# Mutating an antibody Fv against a secretion system sorting domain

A tyrosine in a short loop, flanked by an isoleucine and a glycine, was the most distinctive residue of the site studied here. The target was a secretion system C-terminal sorting domain-containing protein from Winogradskyella psychrotolerans, possibly represented by a single domain, and the binder was an antibody Fv. All structures and binding effects described here were predicted by computation, and none was measured in an experiment.

Target sequence: MNIYPNPVSDNLFISKPNSEVLDVVLYDIYGNSVLQQKTIGESVDVSILTEGIYFIEISSENGRRIQKIIKA

Starting design: VH: EVQLVESGGGLVQPGGSLRLSCAASEFTFSNYRMSWVRQAPGKGLEWVSVIISPFITSYADSVKGRFTISRDSSKNTLYLQMNSLRAEDTAVYYCARFSDEYGRGYWGQGTLVTVSS VL: DIQMTQPPSPLFASVGDRVTITCRASQSLYGLLAWYQQKPGKAPKLLIYKASNLASGVPSRFSGSGSETEFTLTISSLQPDDFATYYCQQYPDLSATFGQGTKVEIK

Here is the predicted structure of the unmutated complex.
């Protein structure tokens, strides 16, 4: 599972080996949940987020991925 | 007024275990990044662990595999489970919510852990 | 982990001196740096957040500067209450590490 681009401006893309439902949560550096969505698609629209550092949690029945994201 | 109160410190033998608790008033832990920071006698501040969510946690290398941070939202309580304790774990342990974008941050007064034979 | 470096301790000063404490980060912090004051037996007290913002109730003689990897805490005219240890802390990372501390002692 790959998450790109980083830094990101508008759309964060999630590359994965299969088609599965993903639970996506972004947190700011203070721990506030700032975006939550379920997706089968390849992208998450982050254009509404302010510039800064975020932590993304992506989960499915097959695993979980955590990554630091820089929003430009 | 927001307050953080640590408890559970004490004297423990090397190889032993201890669980620290941090109770919060006037905010819900599950909505915030919460951390443990320790300070050995006469030494500087050392970041120990952080929790943002049940699955977003991190640890200092010196404690990885031995310490576990968690929280119980039903009790509004942060925990640090400390296993396989060593003499170098002797410190005052602080529960902290670090500064937000407006300069609001909170520290407890600390709880002493002594690891000695 | 982002490594934080403060100059060797102690720093000797007299009341009325301008005191400057530096802190260097191994990576850019995007201005997300805090300064704390600590006295023996007490929890750390926040002085500065976001590199340059004064926390509530902190005297205006304290100021901070820096934005990327080089940061400075300045006390414009040292007061007796300011003899303490000062720590920088980075917080853009999950591993919110501290500098080693700089103790300001009476000359």
């Amino acid at each position: 599972m790959n998450i790109y681009p980083n830094p990101v401006s508008d759309n964060l893309f999630i590359s994965k080996p299969n088609s599965e439902v993903l639970d996506v949560v972004l947190y700011d550096i203070y721990g506030n949940s700032v975006l939550q969505q379920k997706t089968i698609g390849e992208s998450v629209d982050v254009s509404i987020l302010t510039e800064g550092i975020y932590f993304i949690e992506i989960s499915s029945e097959n695993g979980r991925r955590i990554q630091k994201i820089i929003k430009a | 007024e927001v307050q953080l109160v640590e408890s559970g410190g004490g004297l423990v033998q090397p190889g032993g275990s201890l669980r620290l608790s941090c109770a919060a008033s006037e905010f819900t832990f599950s909505n915030y990044r919460m951390s443990w920071v320790r300070q050995a006698p006469g030494k500087g501040l050392e970041w120990v662990s952080v929790i943002i969510s049940p699955f977003i946690t991190s640890y200092a290398d010196s404690v990885k595999g031995r310490f576990t941070i968690s929280r119980d939202s039903s009790k509004n309580t942060l925990y640090l489970q400390m296993n396989s304790l060593r003499a170098e774990d002797t410190a005052v342990y602080y529960c902290a919510r670090f500064s937000d974008e407006y300069g609001r941050g909170y520290w407890g007064q600390g709880t002493l852990v002594t690891v000695s034979s | 982990d982002i490594q934080m470096t403060q100059p060797p301790s102690p720093l000797f000063a007299s009341v009325g001196d301008r005191v400057t404490i530096t802190c260097r980060a191994s990576q850019s912090l995007y201005g997300l740096l805090a300064w704390y004051q600590q006295k023996p037996g007490k929890a750390p007290k926040l002085l500065i957040y976001k590199a340059s913002n004064l926390a509530s109730g902190v005297p205006s003689r304290f100021s901070g500067s820096g934005s990327e990897t080089e940061f400075t805490l300045t006390i414009s005219s040292l007061q007796p209450d300011d003899f303490a240890t000062y720590y920088c802390q980075q917080y853009p990372d999950l591993s919110a590490t501290f500098g080693q501390g700089t103790k300001v002692e009476i000359k």

Residues were numbered sequentially along each chain, without an antibody numbering scheme. The tyrosine, target Y30, lay in the loop running from I29 to S33. The rest of the site was on strands, where target Y27, I53, F55, I66 and I70 offered a largely hydrophobic surface alongside the charged E57, R64 and K68.

In the starting design, heavy-chain CDR-H1 and CDR-H3 met the loop, while CDR-H2 lay against the strands. Light-chain CDR-L1 and CDR-L3 contacted target I29, I53, F55 and K68. Each trial introduced one or more mutations into the best design so far, called the template, and was compared with it.

1. The first trial made the heavy-chain mutation S53P in CDR-H2, where the serine had packed against target Y27 and hydrogen-bonded to target E57. Predicted affinity decreased sharply, and the starting design remained the template. The variant could not be placed reliably on the target. Proline restricts the backbone and lacks an amide hydrogen, so it may have distorted the binding loop.

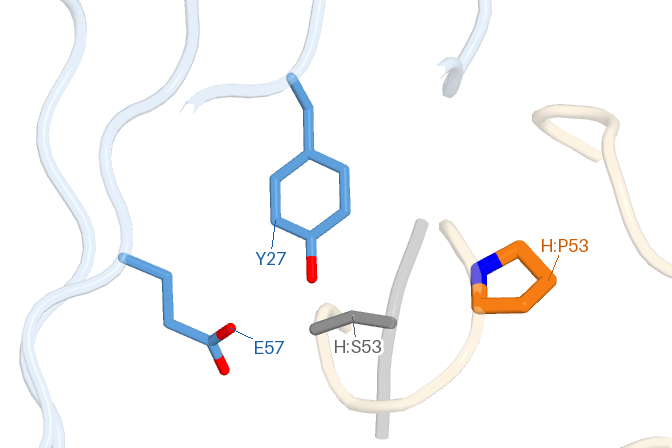
Heavy-chain S53P is shown beside target Y27 and E57, with the old side chain in gray, the new one in orange and target residues in blue. Throughout, dashed lines are the polar contacts of just the one model drawn; a bond that most other predictions lack is treated as absent in the text.

2. Heavy-chain S99H replaced a CDR-H3 serine that had only grazed target Y30. Computed binding went up, and the variant became the template. The histidine was just as marginal a contact, and heavy-chain R33 stopped packing against target Y30. The contacts did not explain the gain, although an indirect effect on the shape of CDR-H3 was possible.

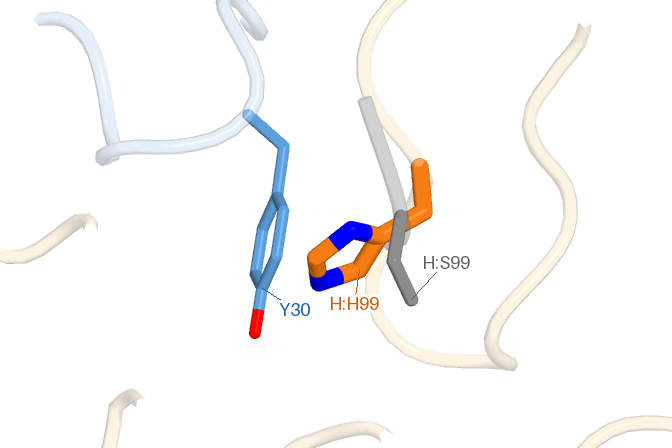
Heavy-chain S99H is shown with target Y30.

3. Two heavy-chain positions changed in R33Y/H99M. The CDR-H1 arginine had hydrogen-bonded to the backbone of target I29 and shared a main-chain hydrogen bond with target Y30, which the histidine had scarcely reached. The result was a large decrease in predicted affinity, and both mutations were discarded. No dependable pose emerged. Losing the arginine's hold on the loop was a plausible cause, but its effect could not be separated from that of the methionine.

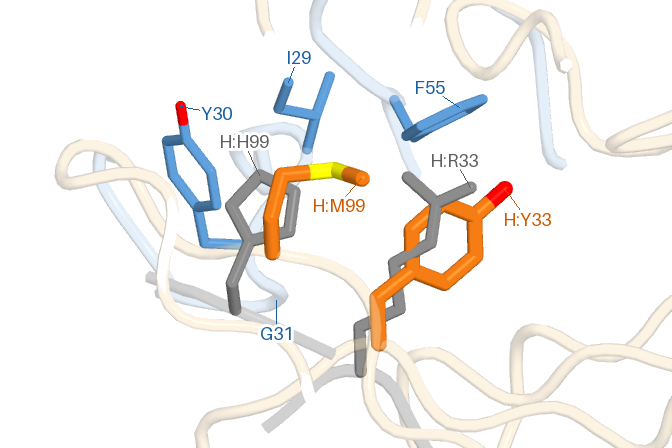
Heavy-chain R33Y/H99M is shown with target I29, Y30, G31 and F55.

4. In CDR-H3, heavy-chain D100I exchanged an aspartate in slight contact with target Y30 for a branched hydrophobic residue. Computed binding went down steeply, so the template was kept. The isoleucine also hardly touched the tyrosine, while packing appeared between heavy-chain R33 and target Y30 and between light-chain Y30 and target I70. These additions did not account for a loss. The aspartate may instead have helped to maintain the conformation of its own loop.

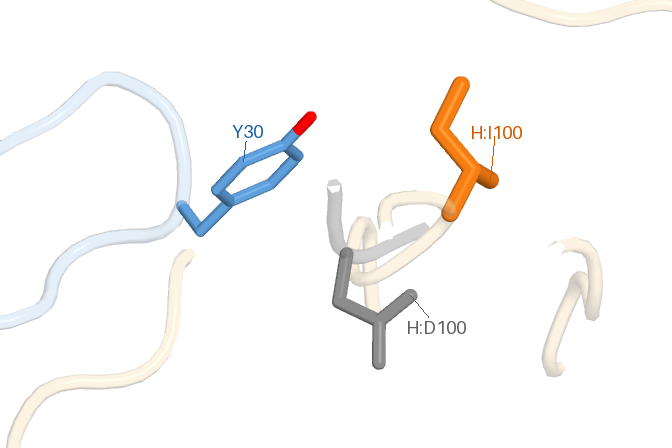
Heavy-chain D100I is shown near target Y30, with the old binder superposed on the new pose.

5. Heavy-chain S53D was combined with light-chain L94F. The serine had contacted target Y27 and E57, and the CDR-L3 leucine had rested on target F55. Predicted affinity decreased greatly, and neither mutation was retained. The aspartate lost the hydrogen bond and only brushed target Y27, whereas the phenylalanine reached target I66 as well as F55. A carboxylate near target E57 may have been repelled, though the larger light-chain residue could also have been costly.

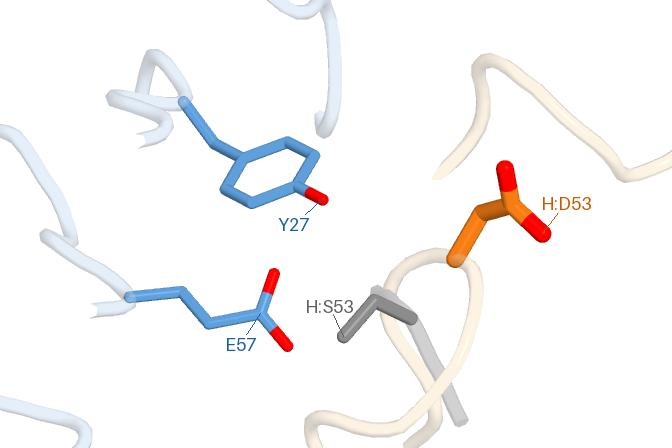
Heavy-chain S53D is shown with target Y27 and E57.

6. Heavy-chain H99N put asparagine in place of the histidine at the fringe of target Y30. Computed binding stayed about level, and histidine remained in the template. The asparagine was equally peripheral, and heavy-chain R33 regained its packing against the tyrosine. The position apparently did not require a ring, since a polar amide served about as well.

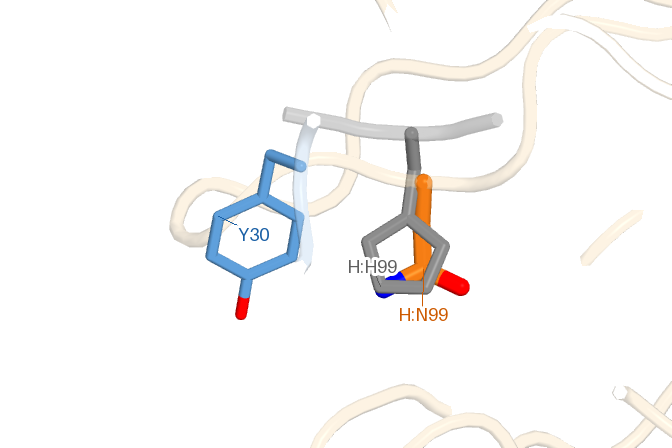
Heavy-chain H99N is shown beside target Y30.

7. Light-chain P92N/L94N altered two residues of CDR-L3. In the template, the proline had lain loosely against target I53, F55 and K68, and the leucine had packed on target F55. A large decrease in predicted affinity followed, and the pair was dropped. Light-chain N94 still met target F55, but N92 only skimmed target I53 and K68. Heavy-chain R33 gained packing on target Y30, while heavy-chain I52 left target Y27, light-chain Y30 left target I53, and the salt bridge from light-chain D93 to target K68 broke. Together, the polar substitutions probably unsettled a loop that faced a hydrophobic surface.

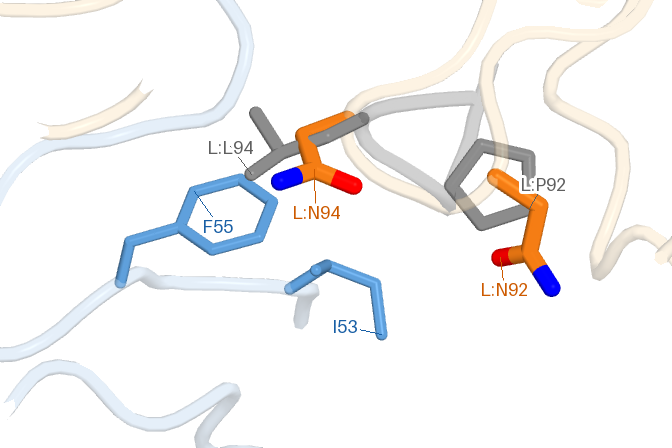
Light-chain P92N/L94N is shown with target I53 and F55.

8. Isoleucine was introduced into both chains by heavy-chain R33I and light-chain Y30I. The arginine had hydrogen-bonded to the target backbone at I29 and Y30, and the CDR-L1 tyrosine had packed against target I53. Computed binding went down by a wide margin, leaving the template unchanged. Heavy-chain I33 packed on target I29, Y30 and G31 without either hydrogen bond, and light-chain I30 kept the contact with target I53. This suggested that nonpolar packing was a poor substitute for bonding to the loop backbone, although the light-chain mutation may have contributed.

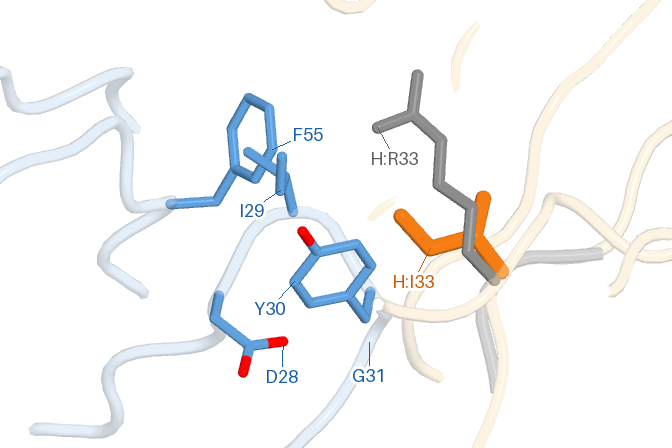
Heavy-chain R33I is shown with target D28, I29, Y30, G31 and F55.

9. Light-chain D93P changed the CDR-L3 aspartate that had formed a salt bridge with target K68. Predicted affinity decreased severely, and the aspartate was kept. The position of the variant on the target was uncertain. The mutation removed the lysine's charge partner and placed a second proline directly after light-chain P92, so both electrostatics and backbone geometry could have suffered.

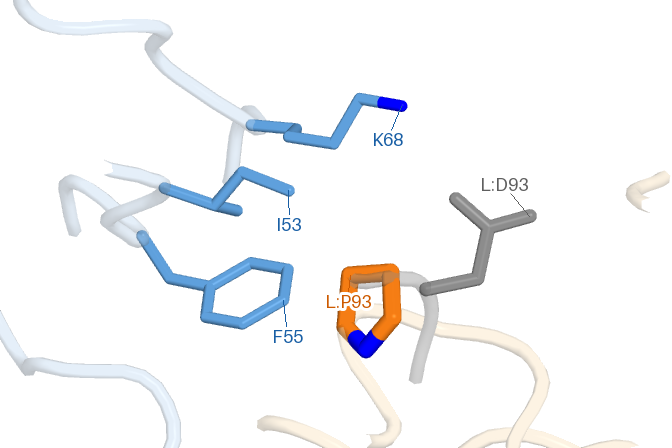
Light-chain D93P is shown with target I53, F55 and K68.

10. With light-chain P92Y, an aromatic residue replaced the proline that had lightly touched target I53, F55 and K68. Computed binding went down, and the mutation was not adopted. The new tyrosine packed on target I53, but light-chain Y30 lost its own contact there. One contact seemed to have been traded for another, perhaps at the further cost of the rigidity that proline had given CDR-L3.

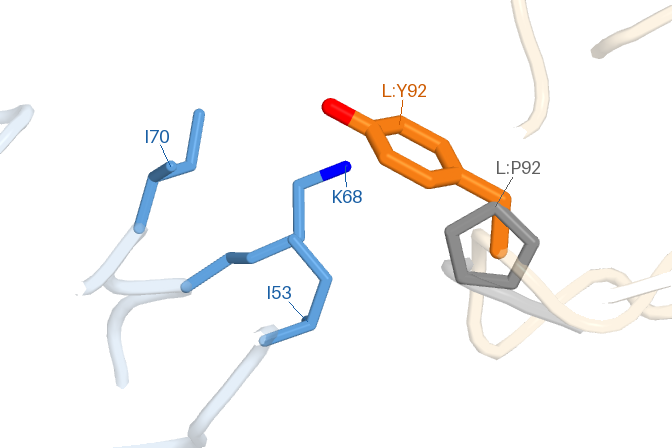
Light-chain P92Y is shown with target I53, K68 and I70.

11. Heavy-chain F55Y/I56M changed neighbouring residues in CDR-H2. The phenylalanine had packed against target E57 and R64, and the isoleucine against target Y27 and I66. Predicted affinity increased, and both mutations entered the template. The tyrosine kept the same partners, while the methionine extended across target Y27, F55, I56, E57 and I66. A flexible, unbranched side chain may have fitted the strand surface more closely, and a hydroxyl may have suited the charged residues nearby. Neither mutation was tested alone, so the gain belonged to the pair.

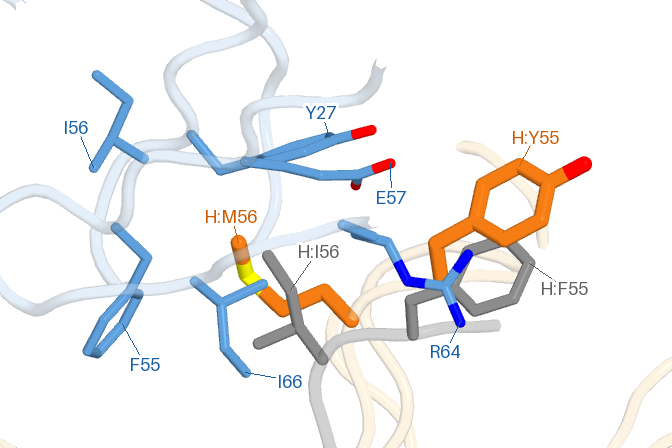
Heavy-chain F55Y/I56M is shown with target Y27, F55, I56, E57, R64 and I66.

12. Heavy-chain S53A removed the hydroxyl from the serine that had packed on target Y27 and hydrogen-bonded to target E57. There was no appreciable change in computed binding, and the template retained serine. Alanine still packed on target Y27, but the hydrogen bond was gone and heavy-chain Y55 no longer packed against target E57. Those interactions with the glutamate therefore appeared to contribute little overall.

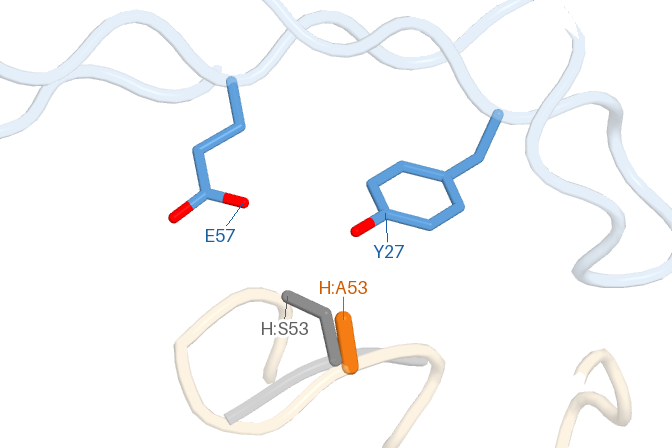
Heavy-chain S53A is shown with target Y27 and E57.

13. The next trial examined heavy-chain I52Q/D100N. The CDR-H2 isoleucine had packed against target Y27, G31 and F55, and the aspartate had been at the margin of target Y30. Predicted affinity decreased substantially, and the template stood. Glutamine kept target Y27 and G31 and hydrogen-bonded to the G31 backbone, but lost target F55, while the asparagine remained peripheral. Heavy-chain R33 gained a hydrogen bond to the backbone of target D28 and packing on G31, but lost its main-chain bond with target Y30. Heavy-chain S53 and Y55 also lost their packing on target Y27 and E57, respectively. The new polar contacts apparently failed to offset the disturbed fit, and either mutation could have been responsible.

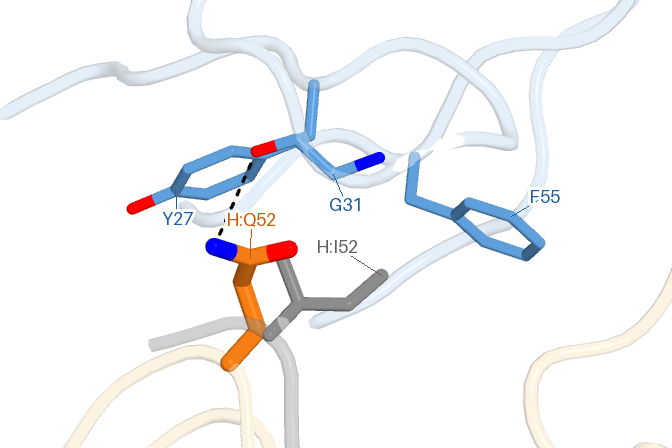
Heavy-chain I52Q is shown with target Y27, G31 and F55.

14. Heavy-chain R33G removed the side chain of the arginine that had bonded to the backbone of target I29 and Y30. Computed binding went down drastically, and the arginine stayed. No convincing complex was obtained. Because this mutation was made alone, it showed that the prediction depended on this position. The side chain probably anchored the target loop, and the flexibility of glycine may also have loosened the main-chain pairing.

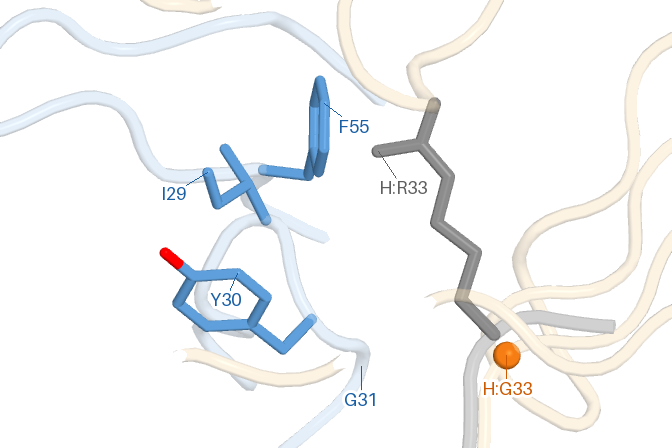
Heavy-chain R33G is shown with target I29, Y30, G31 and F55, with the variant superposed on the earlier design's pose.

15. In heavy-chain S53G, glycine took the place of the serine that had contacted target Y27 and E57. This gave an increase in predicted affinity, and the variant became the new template. Glycine made only faint contact with target Y27, and heavy-chain Y55 lost its packing on target E57, so added contacts were not the explanation. Since alanine had brought no gain, glycine may have relieved crowding or allowed a backbone conformation less accessible to other residues.

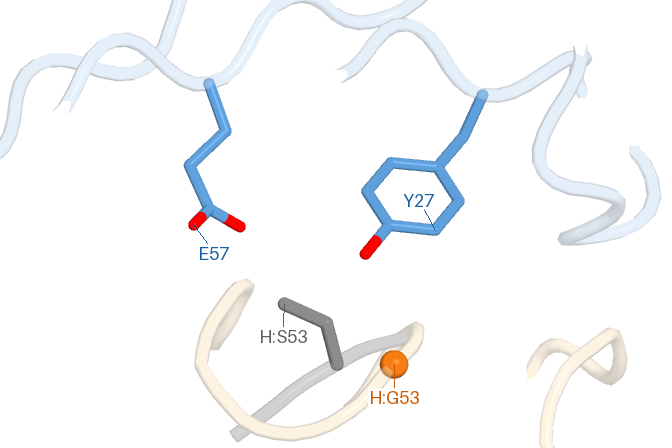
Heavy-chain S53G is shown beside target Y27 and E57.

16. Heavy-chain I52K introduced a positive charge where isoleucine had packed among target Y27, G31 and F55. Computed binding went far down, and the mutation was rejected. The variant had no well-defined binding pose. Burying a charged amine between aromatic side chains was probably costly, an interpretation consistent with the loss seen in the variant containing glutamine at this position.

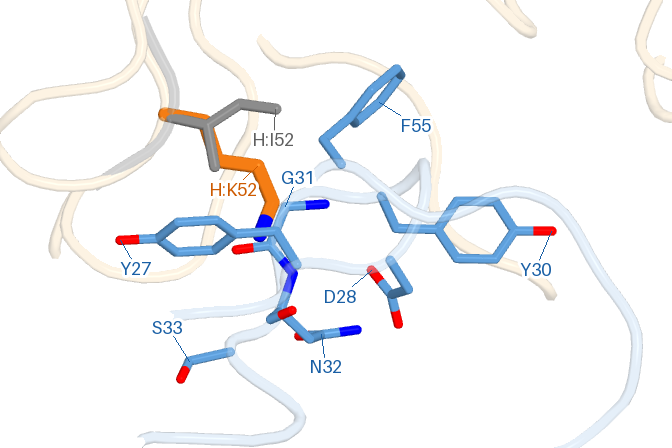
Heavy-chain I52K is shown with target Y27, Y30, G31, F55 and nearby loop residues, with the variant superposed on the earlier design's pose.

17. Heavy-chain Y55F restored the original phenylalanine and was paired with light-chain L94Q. The tyrosine had packed against target R64, and the leucine against target F55. Predicted affinity decreased markedly, so the template kept both residues. Each replacement retained its predecessor's partner, and the contacts alone gave no explanation. A polar amide may have been a poor match for the ring of target F55, or the tyrosine hydroxyl may have mattered, but the trial could not distinguish these possibilities.

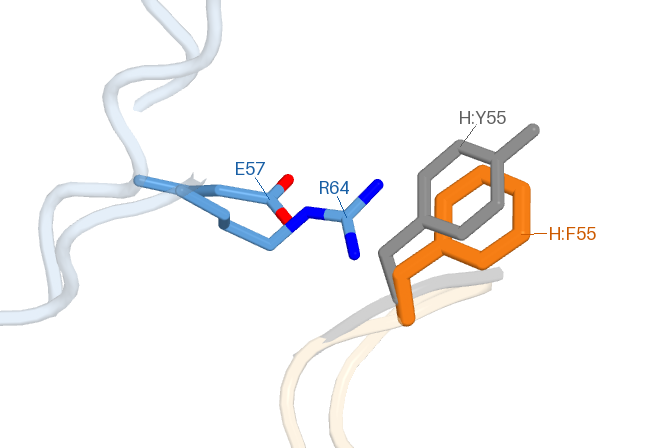
Heavy-chain Y55F is shown with target E57 and R64.

18. Heavy-chain G53K placed a long, charged side chain where glycine had just reached target Y27. Computed binding went down sharply, and glycine was retained. The lysine formed a hydrogen bond to target Y27 through its backbone but no salt bridge with target E57, and heavy-chain R33 lost its main-chain bond with target Y30. The added bulk probably shifted the binder, in keeping with a position that had tolerated only small residues.

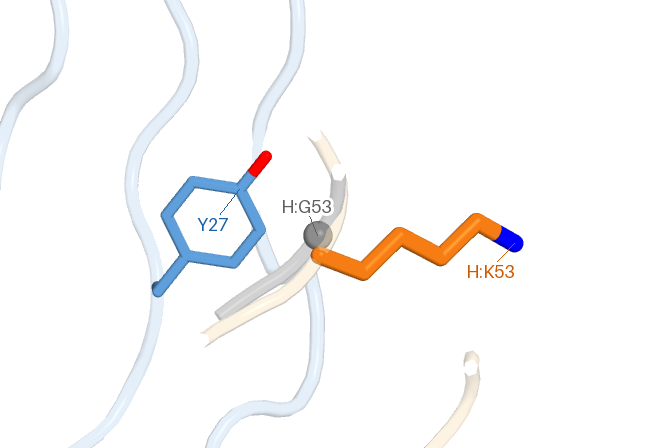
Heavy-chain G53K is shown with target Y27.

The best design overall was the template established in trial 15, which carried heavy-chain S53G/F55Y/I56M/S99H and an unchanged light chain. Its predicted affinity was far higher than that of the starting design, and its interface was modelled with confidence.

Final design: VH: EVQLVESGGGLVQPGGSLRLSCAASEFTFSNYRMSWVRQAPGKGLEWVSVIIGPYMTSYADSVKGRFTISRDSSKNTLYLQMNSLRAEDTAVYYCARFHDEYGRGYWGQGTLVTVSS VL: DIQMTQPPSPLFASVGDRVTITCRASQSLYGLLAWYQQKPGKAPKLLIYKASNLASGVPSRFSGSGSETEFTLTISSLQPDDFATYYCQQYPDLSATFGQGTKVEIK

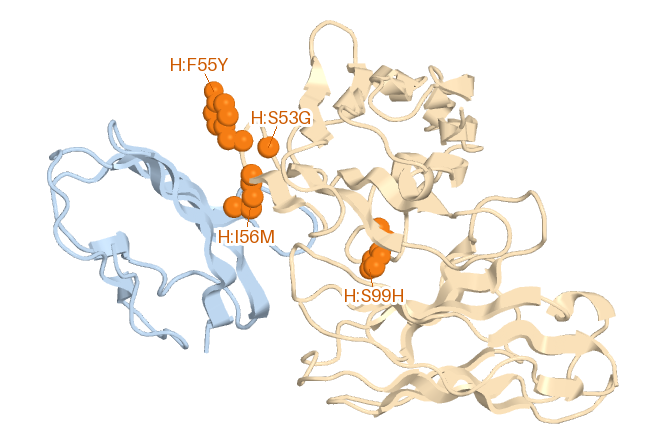
The whole final complex is shown with the target in pale blue, the binder in pale orange and the side chains that differ from the start as orange spheres.

At the target loop, the predictions favoured heavy-chain R33, which hydrogen-bonded to the backbone of target I29 and Y30. Heavy-chain E101 packed on target Y30, and light-chain L32 and Y91 on target I29, although these binder positions were never varied. Behind the direct contacts, the preferred residues were histidine or asparagine at heavy-chain position 99 and aspartate at position 100.

On the strands, the predictions favoured hydrophobic heavy-chain I52 against target Y27 and F55, followed by a very small residue at position 53, ideally glycine. Heavy-chain Y55 and M56 were favoured as a pair, with the tyrosine against target R64 and the methionine spread over the strand surface. In the light chain, the preferred arrangement kept P92, the salt bridge from D93 to target K68, Y30 on target I53 and L94 on target F55, although the last two were changed only alongside other mutations.

The predictions argued against removing heavy-chain R33, placing charge at heavy-chain position 52, putting lysine at position 53 or isoleucine at position 100, and introducing proline at heavy-chain position 53 or light-chain position 93. Extra contacts did not reliably raise computed binding, which was highest when the hydrogen bonds to the target loop were preserved together with close hydrophobic packing on the strands.